# Antibody Fv designs against the Preu3 carrier domain

Target, the carrier domain of the non-reducing polyketide synthase Preu3 from Preussia isomera: VDYLAQVKALLHKVSDVPIDTIQKDSTLDDLGIDSLMVMEVQTEVHSEFQLTIPNKDWATLETPGKLAEYLAKTL

Starting Fv: VH: QVQLQQPGAELVKPGASVKLSCKASGYTLTSYISNWVKQRPGQGLEWIGNISLYFGWTNYNEKFKRKATLTVDTSSSTAYMQLSSLTSDDSAVYYCVRSSGSRVYFAYWGQGTLVTVSA VL: DIVMTQAAPSVSVTPGESVSISCRSSKSLLLSIGRASLYWFLQRPGQSPQLLIYRASKRFSGVPDRFSGSGSGTAFTLRISRVEAEDVGVYYCLQTLELPVTFGAGTKLELK

Computed backbone of the complex, before any changes:
Amino acid sequence: VDYLAQVKALLHKVSDVPIDTIQKDSTLDDLGIDSLMVMEVQTEVHSEFQLTIPNKDWATLETPGKLAEYLAKTL
Amino acid sequence: QVQLQQPGAELVKPGASVKLSCKASGYTLTSYISNWVKQRPGQGLEWIGNISLYFGWTNYNEKFKRKATLTVDTSSSTAYMQLSSLTSDDSAVYYCVRSSGSRVYFAYWGQGTLVTVSA
Amino acid sequence: DIVMTQAAPSVSVTPGESVSISCRSSKSLLLSIGRASLYWFLQRPGQSPQLLIYRASKRFSGVPDRFSGSGSGTAFTLRISRVEAEDVGVYYCLQTLELPVTFGAGTKLELK
């Protein structure tokens, strides 16, 4: 399952950053995501995947690649 | 249109607790982050914290972490803030604040609840 | 915590003229894509705050074009041209880059 593509689409939806600029190793700063947008990303992950990521795990998911890997391991 | 309904006033005694409500209409509560802001008379604005309306996780300003408790009832599109161990310093107007559907944060403000802590 | 400073507690302006209100942050609010996590609000007497500007320079829906925001990094300005009586109130800046979300202390606009 291509979770990276789904993560990129989700991050584009939240941030309005063009999807073709979102890279596997982009940081939240690279994507223009501030503290409130992080909460929106978590909300969209829950809506899309029916998954609530614990805060301790969330703190390590700083790039699209890491979030995609987490989804692959968890789903 | 988005409407945030808050009670206008609450008169409470020192040492008591009060639970303030904020009911959203015009969108579902589960779609947006609810922020809470304090304003004492003649003073500026302080952010208390926020709650994810979909799954209920919270962030608190450390100054309010032992004062405020944020909860949601998604079935009624209502966010709540409970203030505990009230003192005169807690007398203030408390606003709930929601984003627009386009993620313009702090776009919509309730009318505020005036909490008066009086012996 | 990011400290937001509005150095002027008040400004006075003659109706019909322009005024600028300044806000500084203790840390850059500019994200690498050029987006700034800064908002401006007006609180008229007896009312809730209302949003004027988001992302430092974008006018919120329904806000007249005589309100404009500018600035980058740590220094931001709200400009109000052709000031009207309805513009009287307290103006606040706000940052959302980091938690806790923090406000400036406010700048009161008065008419001469």

The site centred on target Asp34, Ser35 and Leu36. The light chain met this stretch and the preceding Asp29 to Gly32, while the heavy chain covered the helix from Leu36 to His46 and reached Val14. Below, binder residues are marked heavy or light, and unmarked residues are the target's. Numbering is sequential along each chain.

All structures, and all judgements of whether binding rose, fell or held, were computed rather than measured. Each variant was made from the baseline, the best design up to that point.

Variant 1. Heavy N59Q, heavy R103Y and light S32T were evaluated together, and predicted binding was weaker than for the starting design, which remained the baseline. Heavy Tyr103 lay against Asp16, without the arginine's salt bridges to Glu40 and Glu44. Light Thr32 lost the serine's hydrogen bonds to Asp29. These polar losses may have outweighed the closer contact of heavy Gln59 with Met39.

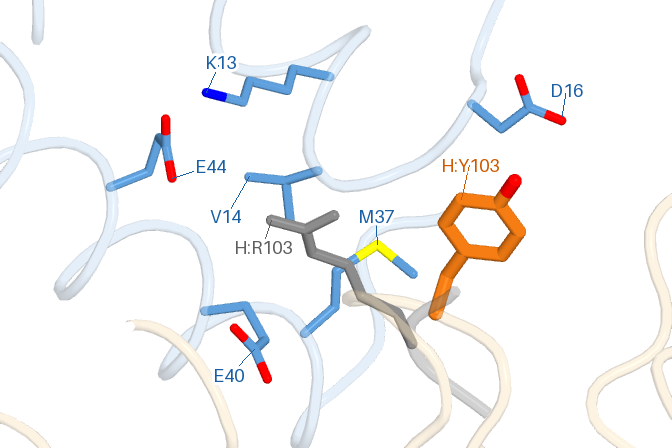
Heavy R103Y near target Val14, Asp16, Glu40 and Glu44, with the old side chain gray, the new one orange and target residues blue. Throughout, dashed lines are the polar contacts of just the one model drawn; the text goes by what most predictions agree on, which may be fewer bonds.

Variant 2. With heavy Y54L and W57I in place, modelled binding was stronger, and this became the baseline. Heavy Leu54 kept the tyrosine's contact with Thr43 but not His46, and heavy Ile57 rested on Gln42 as the tryptophan had. Smaller aliphatic groups may have fitted the helix surface more easily, though the contacts showed little direct gain.

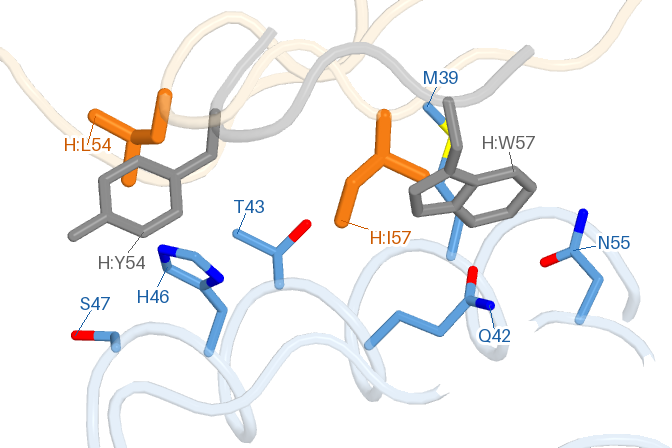
Heavy Y54L and W57I beside target Gln42, Thr43 and His46.

Variant 3. Heavy N35H with L54F was expected to weaken the complex and was not kept. Heavy His35 moved closer to Leu36 than the asparagine had been, but heavy Phe54 traded Thr43 for His46, and heavy Ile57 left Gln42. Restoring a ring at heavy 54 possibly unsettled the loop.

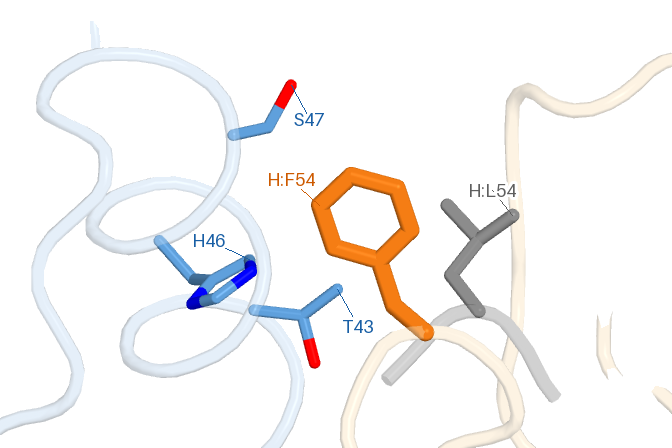
Heavy L54F beside target Thr43, His46 and Ser47.

Variant 4. Heavy F55T, light S32G and light T96S probably enhanced predicted recognition, and all were carried forward. Heavy Thr55 touched His46 and Thr52, where the phenylalanine had covered Thr43, His46 and Ser47, and heavy Leu54 spread onto His46 and Ser47. Light Gly32 held Asp29 through the backbone alone, and light Ser96 preserved the threonine's hydrogen bonds to Asp34 and Ser35. Less bulk may have allowed closer seating, but no replacement was tested alone.

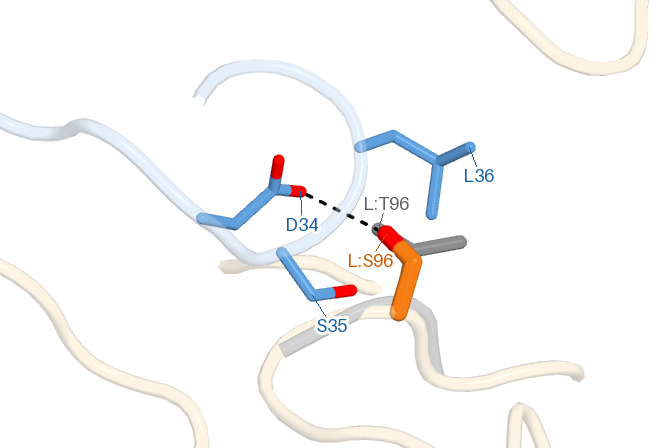
Light T96S beside target Asp34, Ser35 and Leu36.

Variant 5. Light L31E with L99D fell far below the baseline in predicted binding and was dropped. Light Leu31 had lain across Asp29, Gly32 and Asp34. The glutamate kept only Gly32 and brought its negative charge close to Asp34. Light Asp99 swapped the leucine's nonpolar contact with Ser35 for a hydrogen bond. Repulsion from this acidic patch was a likely cause.

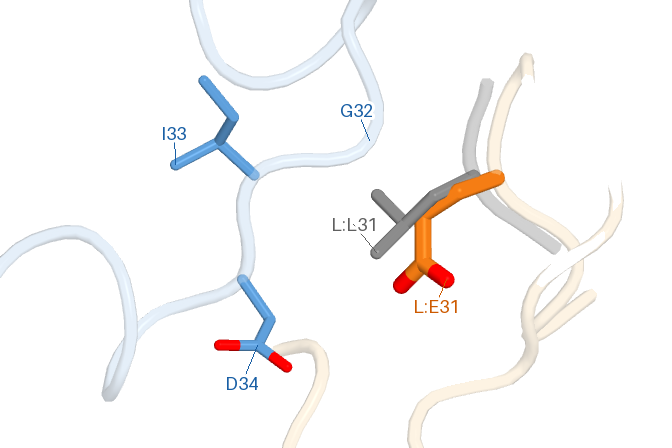
Light L31E near target Gly32 and Asp34, with the old binder laid onto the new pose.

Variant 6. Heavy T30N with L54I was predicted to bind about as strongly as the baseline, which stood. Heavy Thr30 had only grazed Glu40, and the asparagine made no lasting contact. Heavy Ile54 retained Thr43 but lost His46 and Ser47, while heavy Tyr32 gained contacts with Glu40 and Glu44, perhaps in compensation.

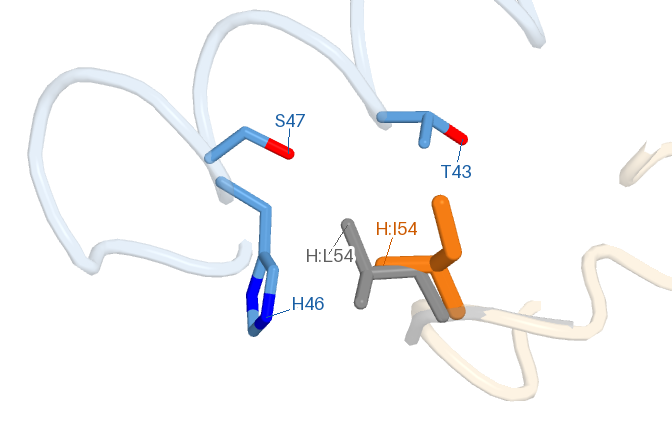
Heavy L54I beside target Thr43, His46 and Ser47.

Variant 7. With heavy I57R and Y105H, computed binding was about the same, and the baseline was retained. Heavy Arg57 gave up the isoleucine's contact with Thr52 but hydrogen-bonded to Gln42 and the Ile53 backbone. Heavy His105 kept Leu36 and lost the tyrosine's reach to Met37 and Glu40. Gains and losses may have cancelled.

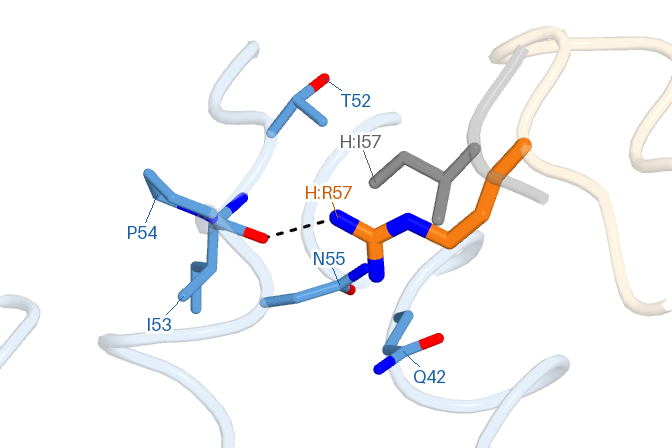
Heavy I57R beside target Gln42, Thr52 and Ile53.

Variant 8. Heavy I33V, light L31Y and light S96I were expected to weaken the complex greatly and were discarded. Light Ile96 still touched Leu36 but lost the serine's hydrogen bonds to Asp34 and Ser35. Light Tyr31 met only Gly32, and the shorter heavy Val33 no longer reached Leu36. Losing the polar anchor at light 96 was a plausible cause, although all three replacements cost contacts.

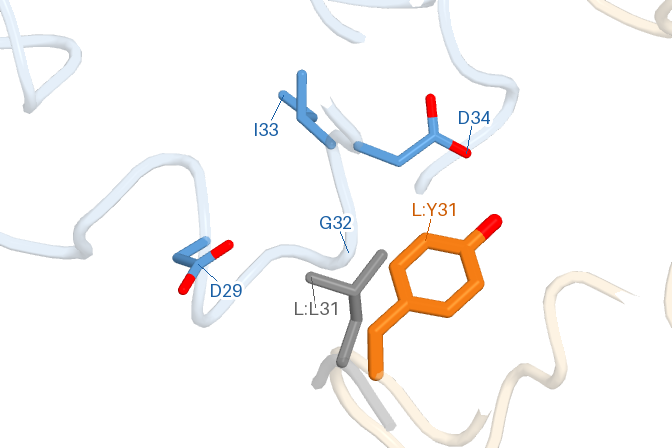
Light L31Y near target Asp29, Gly32 and Asp34.

Variant 9. Heavy Y32G with S52K probably impaired modelled recognition and was not adopted. The glycine removed heavy Tyr32's contact with Thr43. Heavy Lys52 formed a salt bridge with Glu40 but lost the serine's hydrogen bond to Thr43. The new charge pair apparently did not make up for the weakened hold on that threonine.

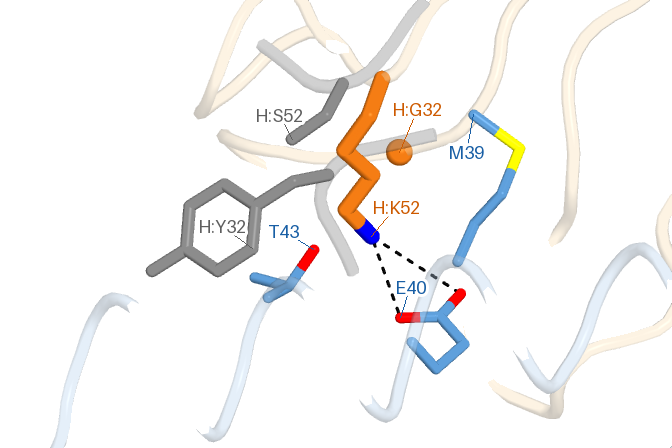
Heavy S52K and Y32G near target Met39, Glu40 and Thr43.

Variant 10. Heavy N50D with S52R placed far below the baseline in predicted binding and was rejected. The Fv adopted a different pose. Heavy Asp50 bonded to Thr21 where the asparagine had touched Met39, and heavy Arg52 engaged Thr21, Ser26 and Asp30 in place of Thr43. Charged groups here may have been hard to accommodate against the original helix face.

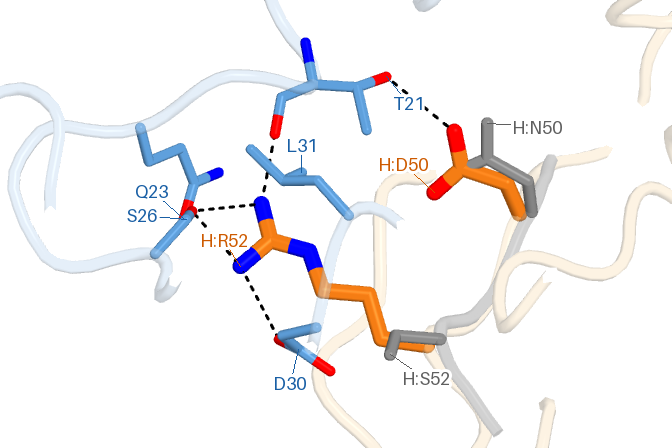
Heavy S52R and N50D near target Thr21, Ser26 and Asp30, with the old binder laid onto the new pose.

Variant 11. Light L97I with L99Y was computed to bind about as well as the baseline, which stayed. Light 97 still bonded to Ser35 through its main chain, which may explain its tolerance of another side chain. Light Tyr99 added Leu36 to the leucine's Ser35 contact, while light Ser96 lost part of its bonding to Ser35.

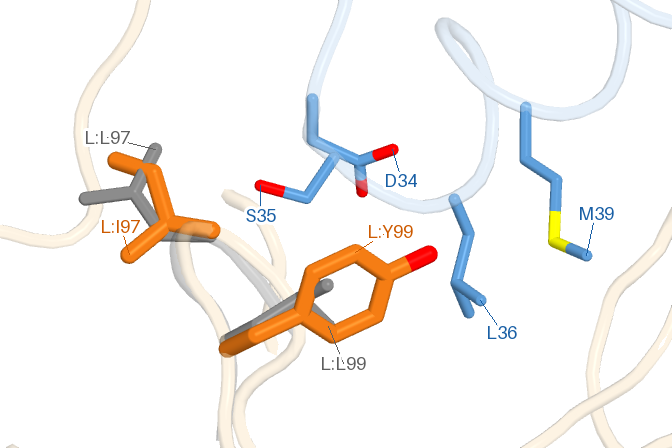
Light L97I and L99Y beside target Ser35 and Leu36.

Variant 12. With heavy Y105H and light K58N, predicted binding was stronger, giving a new baseline. Heavy His105 kept Leu36, released Met37 and Glu40, and formed a hydrogen bond to Asp34 that it had lacked in variant 7. Heavy Ser102 settled against Val14 and Glu40, while heavy Arg103 lost its Glu40 salt bridge. Light 58 had no stable target contact in either form. The rearranged heavy loop was the likelier source of the gain, though the histidine was never isolated.

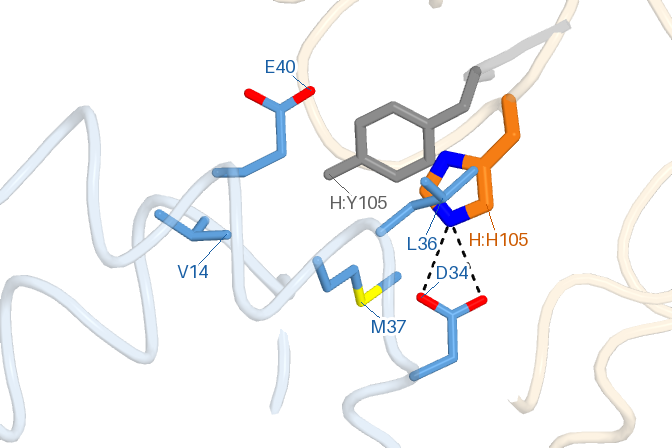
Heavy Y105H near target Asp34, Leu36, Met37 and Glu40.

Variant 13. Heavy S102E with light I33G was expected to weaken the complex and was set aside. Heavy Glu102 lost the serine's hydrogen bond to the Val14 backbone and its contact with Glu40, plausibly because a larger, acidic group suited that spot poorly. Light Gly33 gave up the isoleucine's hold on Leu31 and Gly32. Heavy Arg103 regained salt bridges to Glu40 and Glu44, which did not rescue the variant.

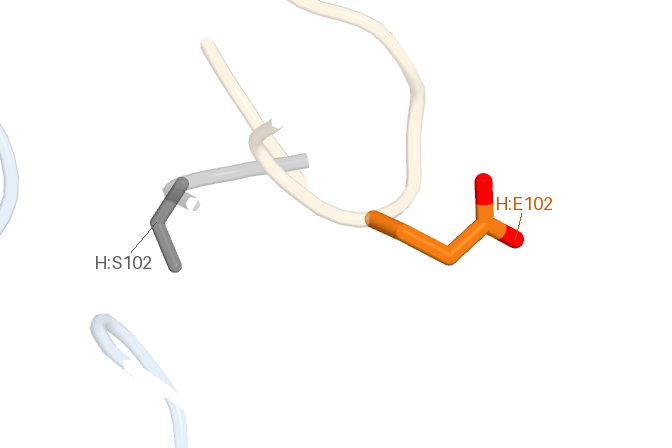
Heavy S102E, with the old binder laid onto the new pose and no target residue close enough to be drawn.

Variant 14. Heavy R103N with light A36N probably left predicted recognition intact, and the baseline did not change. Heavy Asn103 lost the arginine's contacts with Lys13 and Ser15, but kept Met37 and the bond to the Val14 backbone, and hydrogen-bonded to Asp16. A positive charge thus seemed dispensable here. Light 36 stayed clear of the target.

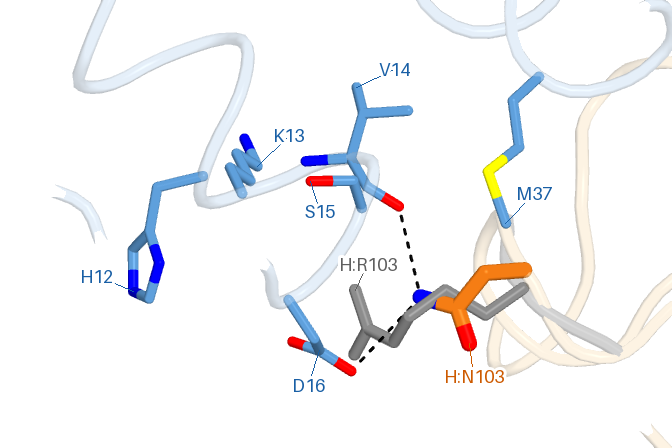
Heavy R103N near target Lys13, Val14, Asp16 and Met37.

Variant 15. Heavy S52N, heavy G56L and light V101L came out level with the baseline in modelled binding and were not carried forward. Heavy Asn52 preserved the hydrogen bond to Thr43, light Leu101 touched Leu36 as the valine had, and heavy 56 remained out of contact. Each position kept its role, which probably explained the tolerance.

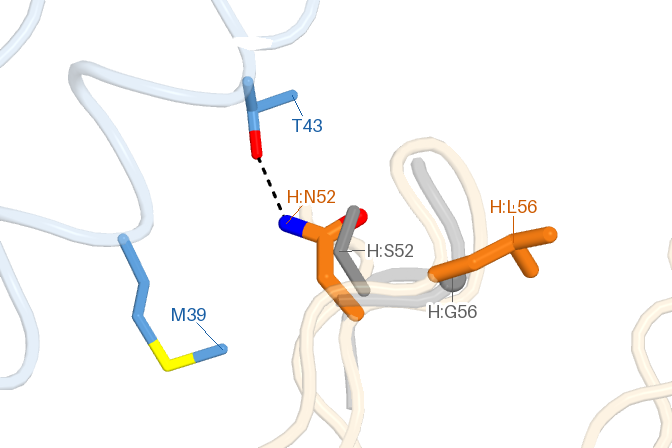
Heavy S52N and G56L near target Met39 and Thr43.

Variant 16. Heavy S52N, heavy R103N and light V101L were evaluated together, and predicted binding was weaker, so the baseline stood. Heavy Asn52 and light Leu101 again kept their partners, but heavy Asn103 now held only Asp16. Heavy Leu54, Ile57 and Thr58 also lost contacts with Thr43, Gln42 and Asn55, respectively. Replacements tolerated in other combinations were therefore not necessarily tolerated together.

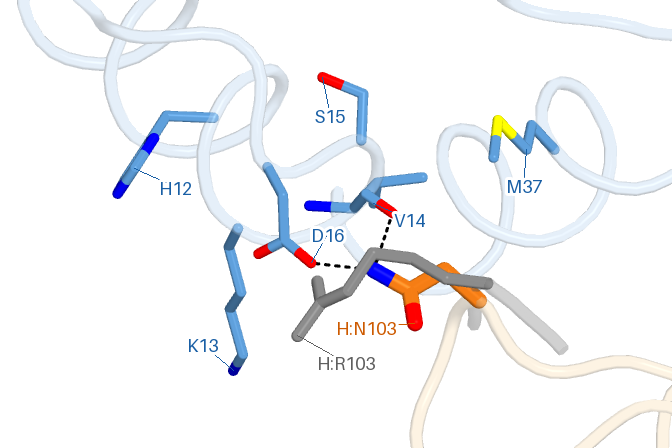
Heavy R103N near target Val14, Asp16 and Met37.

The best design was variant 12, carrying heavy Y54L, F55T, W57I and Y105H with light S32G, K58N and T96S. It was predicted to bind far better than the start, with a confidently modelled interface.

Final Fv: VH: QVQLQQPGAELVKPGASVKLSCKASGYTLTSYISNWVKQRPGQGLEWIGNISLLTGITNYNEKFKRKATLTVDTSSSTAYMQLSSLTSDDSAVYYCVRSSGSRVHFAYWGQGTLVTVSA VL: DIVMTQAAPSVSVTPGESVSISCRSSKSLLLGIGRASLYWFLQRPGQSPQLLIYRASNRFSGVPDRFSGSGSGTAFTLRISRVEAEDVGVYYCLQSLELPVTFGAGTKLELK

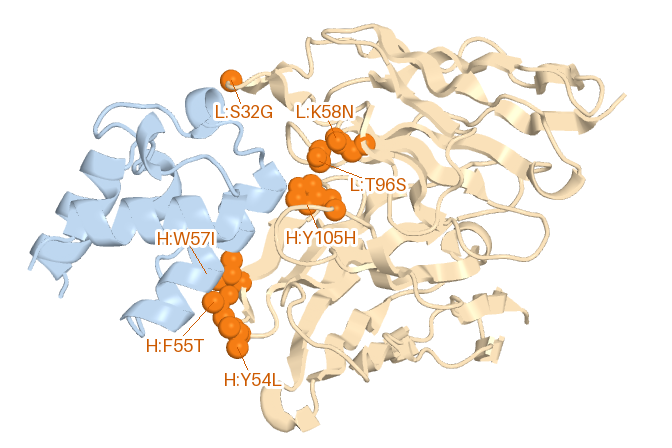
The final complex, with the target pale blue, the binder pale orange and side chains that differ from the start as orange spheres.

Since replacements were always tested in groups, preferences at single positions were inferred. Around Asp34, Ser35 and Leu36, the predictions favored a small hydroxyl side chain at light 96, backbone bonding from light 97, and histidine at heavy 105 when it reached Asp34. Heavy Phe106 and light Val101 gave Leu36 nonpolar cover. Along Asp29 to Gly32, they favored leucine at light 31, glycine at light 32 and isoleucine at light 33.

On the helix from Met39 to Ser47, the predictions favored heavy Ile33, neutral polar residues at heavy 50 and 52 with a hydrogen bond from the latter to Thr43, and compact side chains over rings at heavy 54, 55 and 57. Near Val14, they favored serine at heavy 102 and a donor at heavy 103 that reached the target backbone.

The changes to avoid, on these predictions, were acids at light 31 and 99 or heavy 50 and 102, long basic residues at heavy 52, a bulky hydrophobe at light 96, and glycine at heavy 32 or light 33. Although the site was acidic, extra salt bridges did not by themselves bring better predicted binding.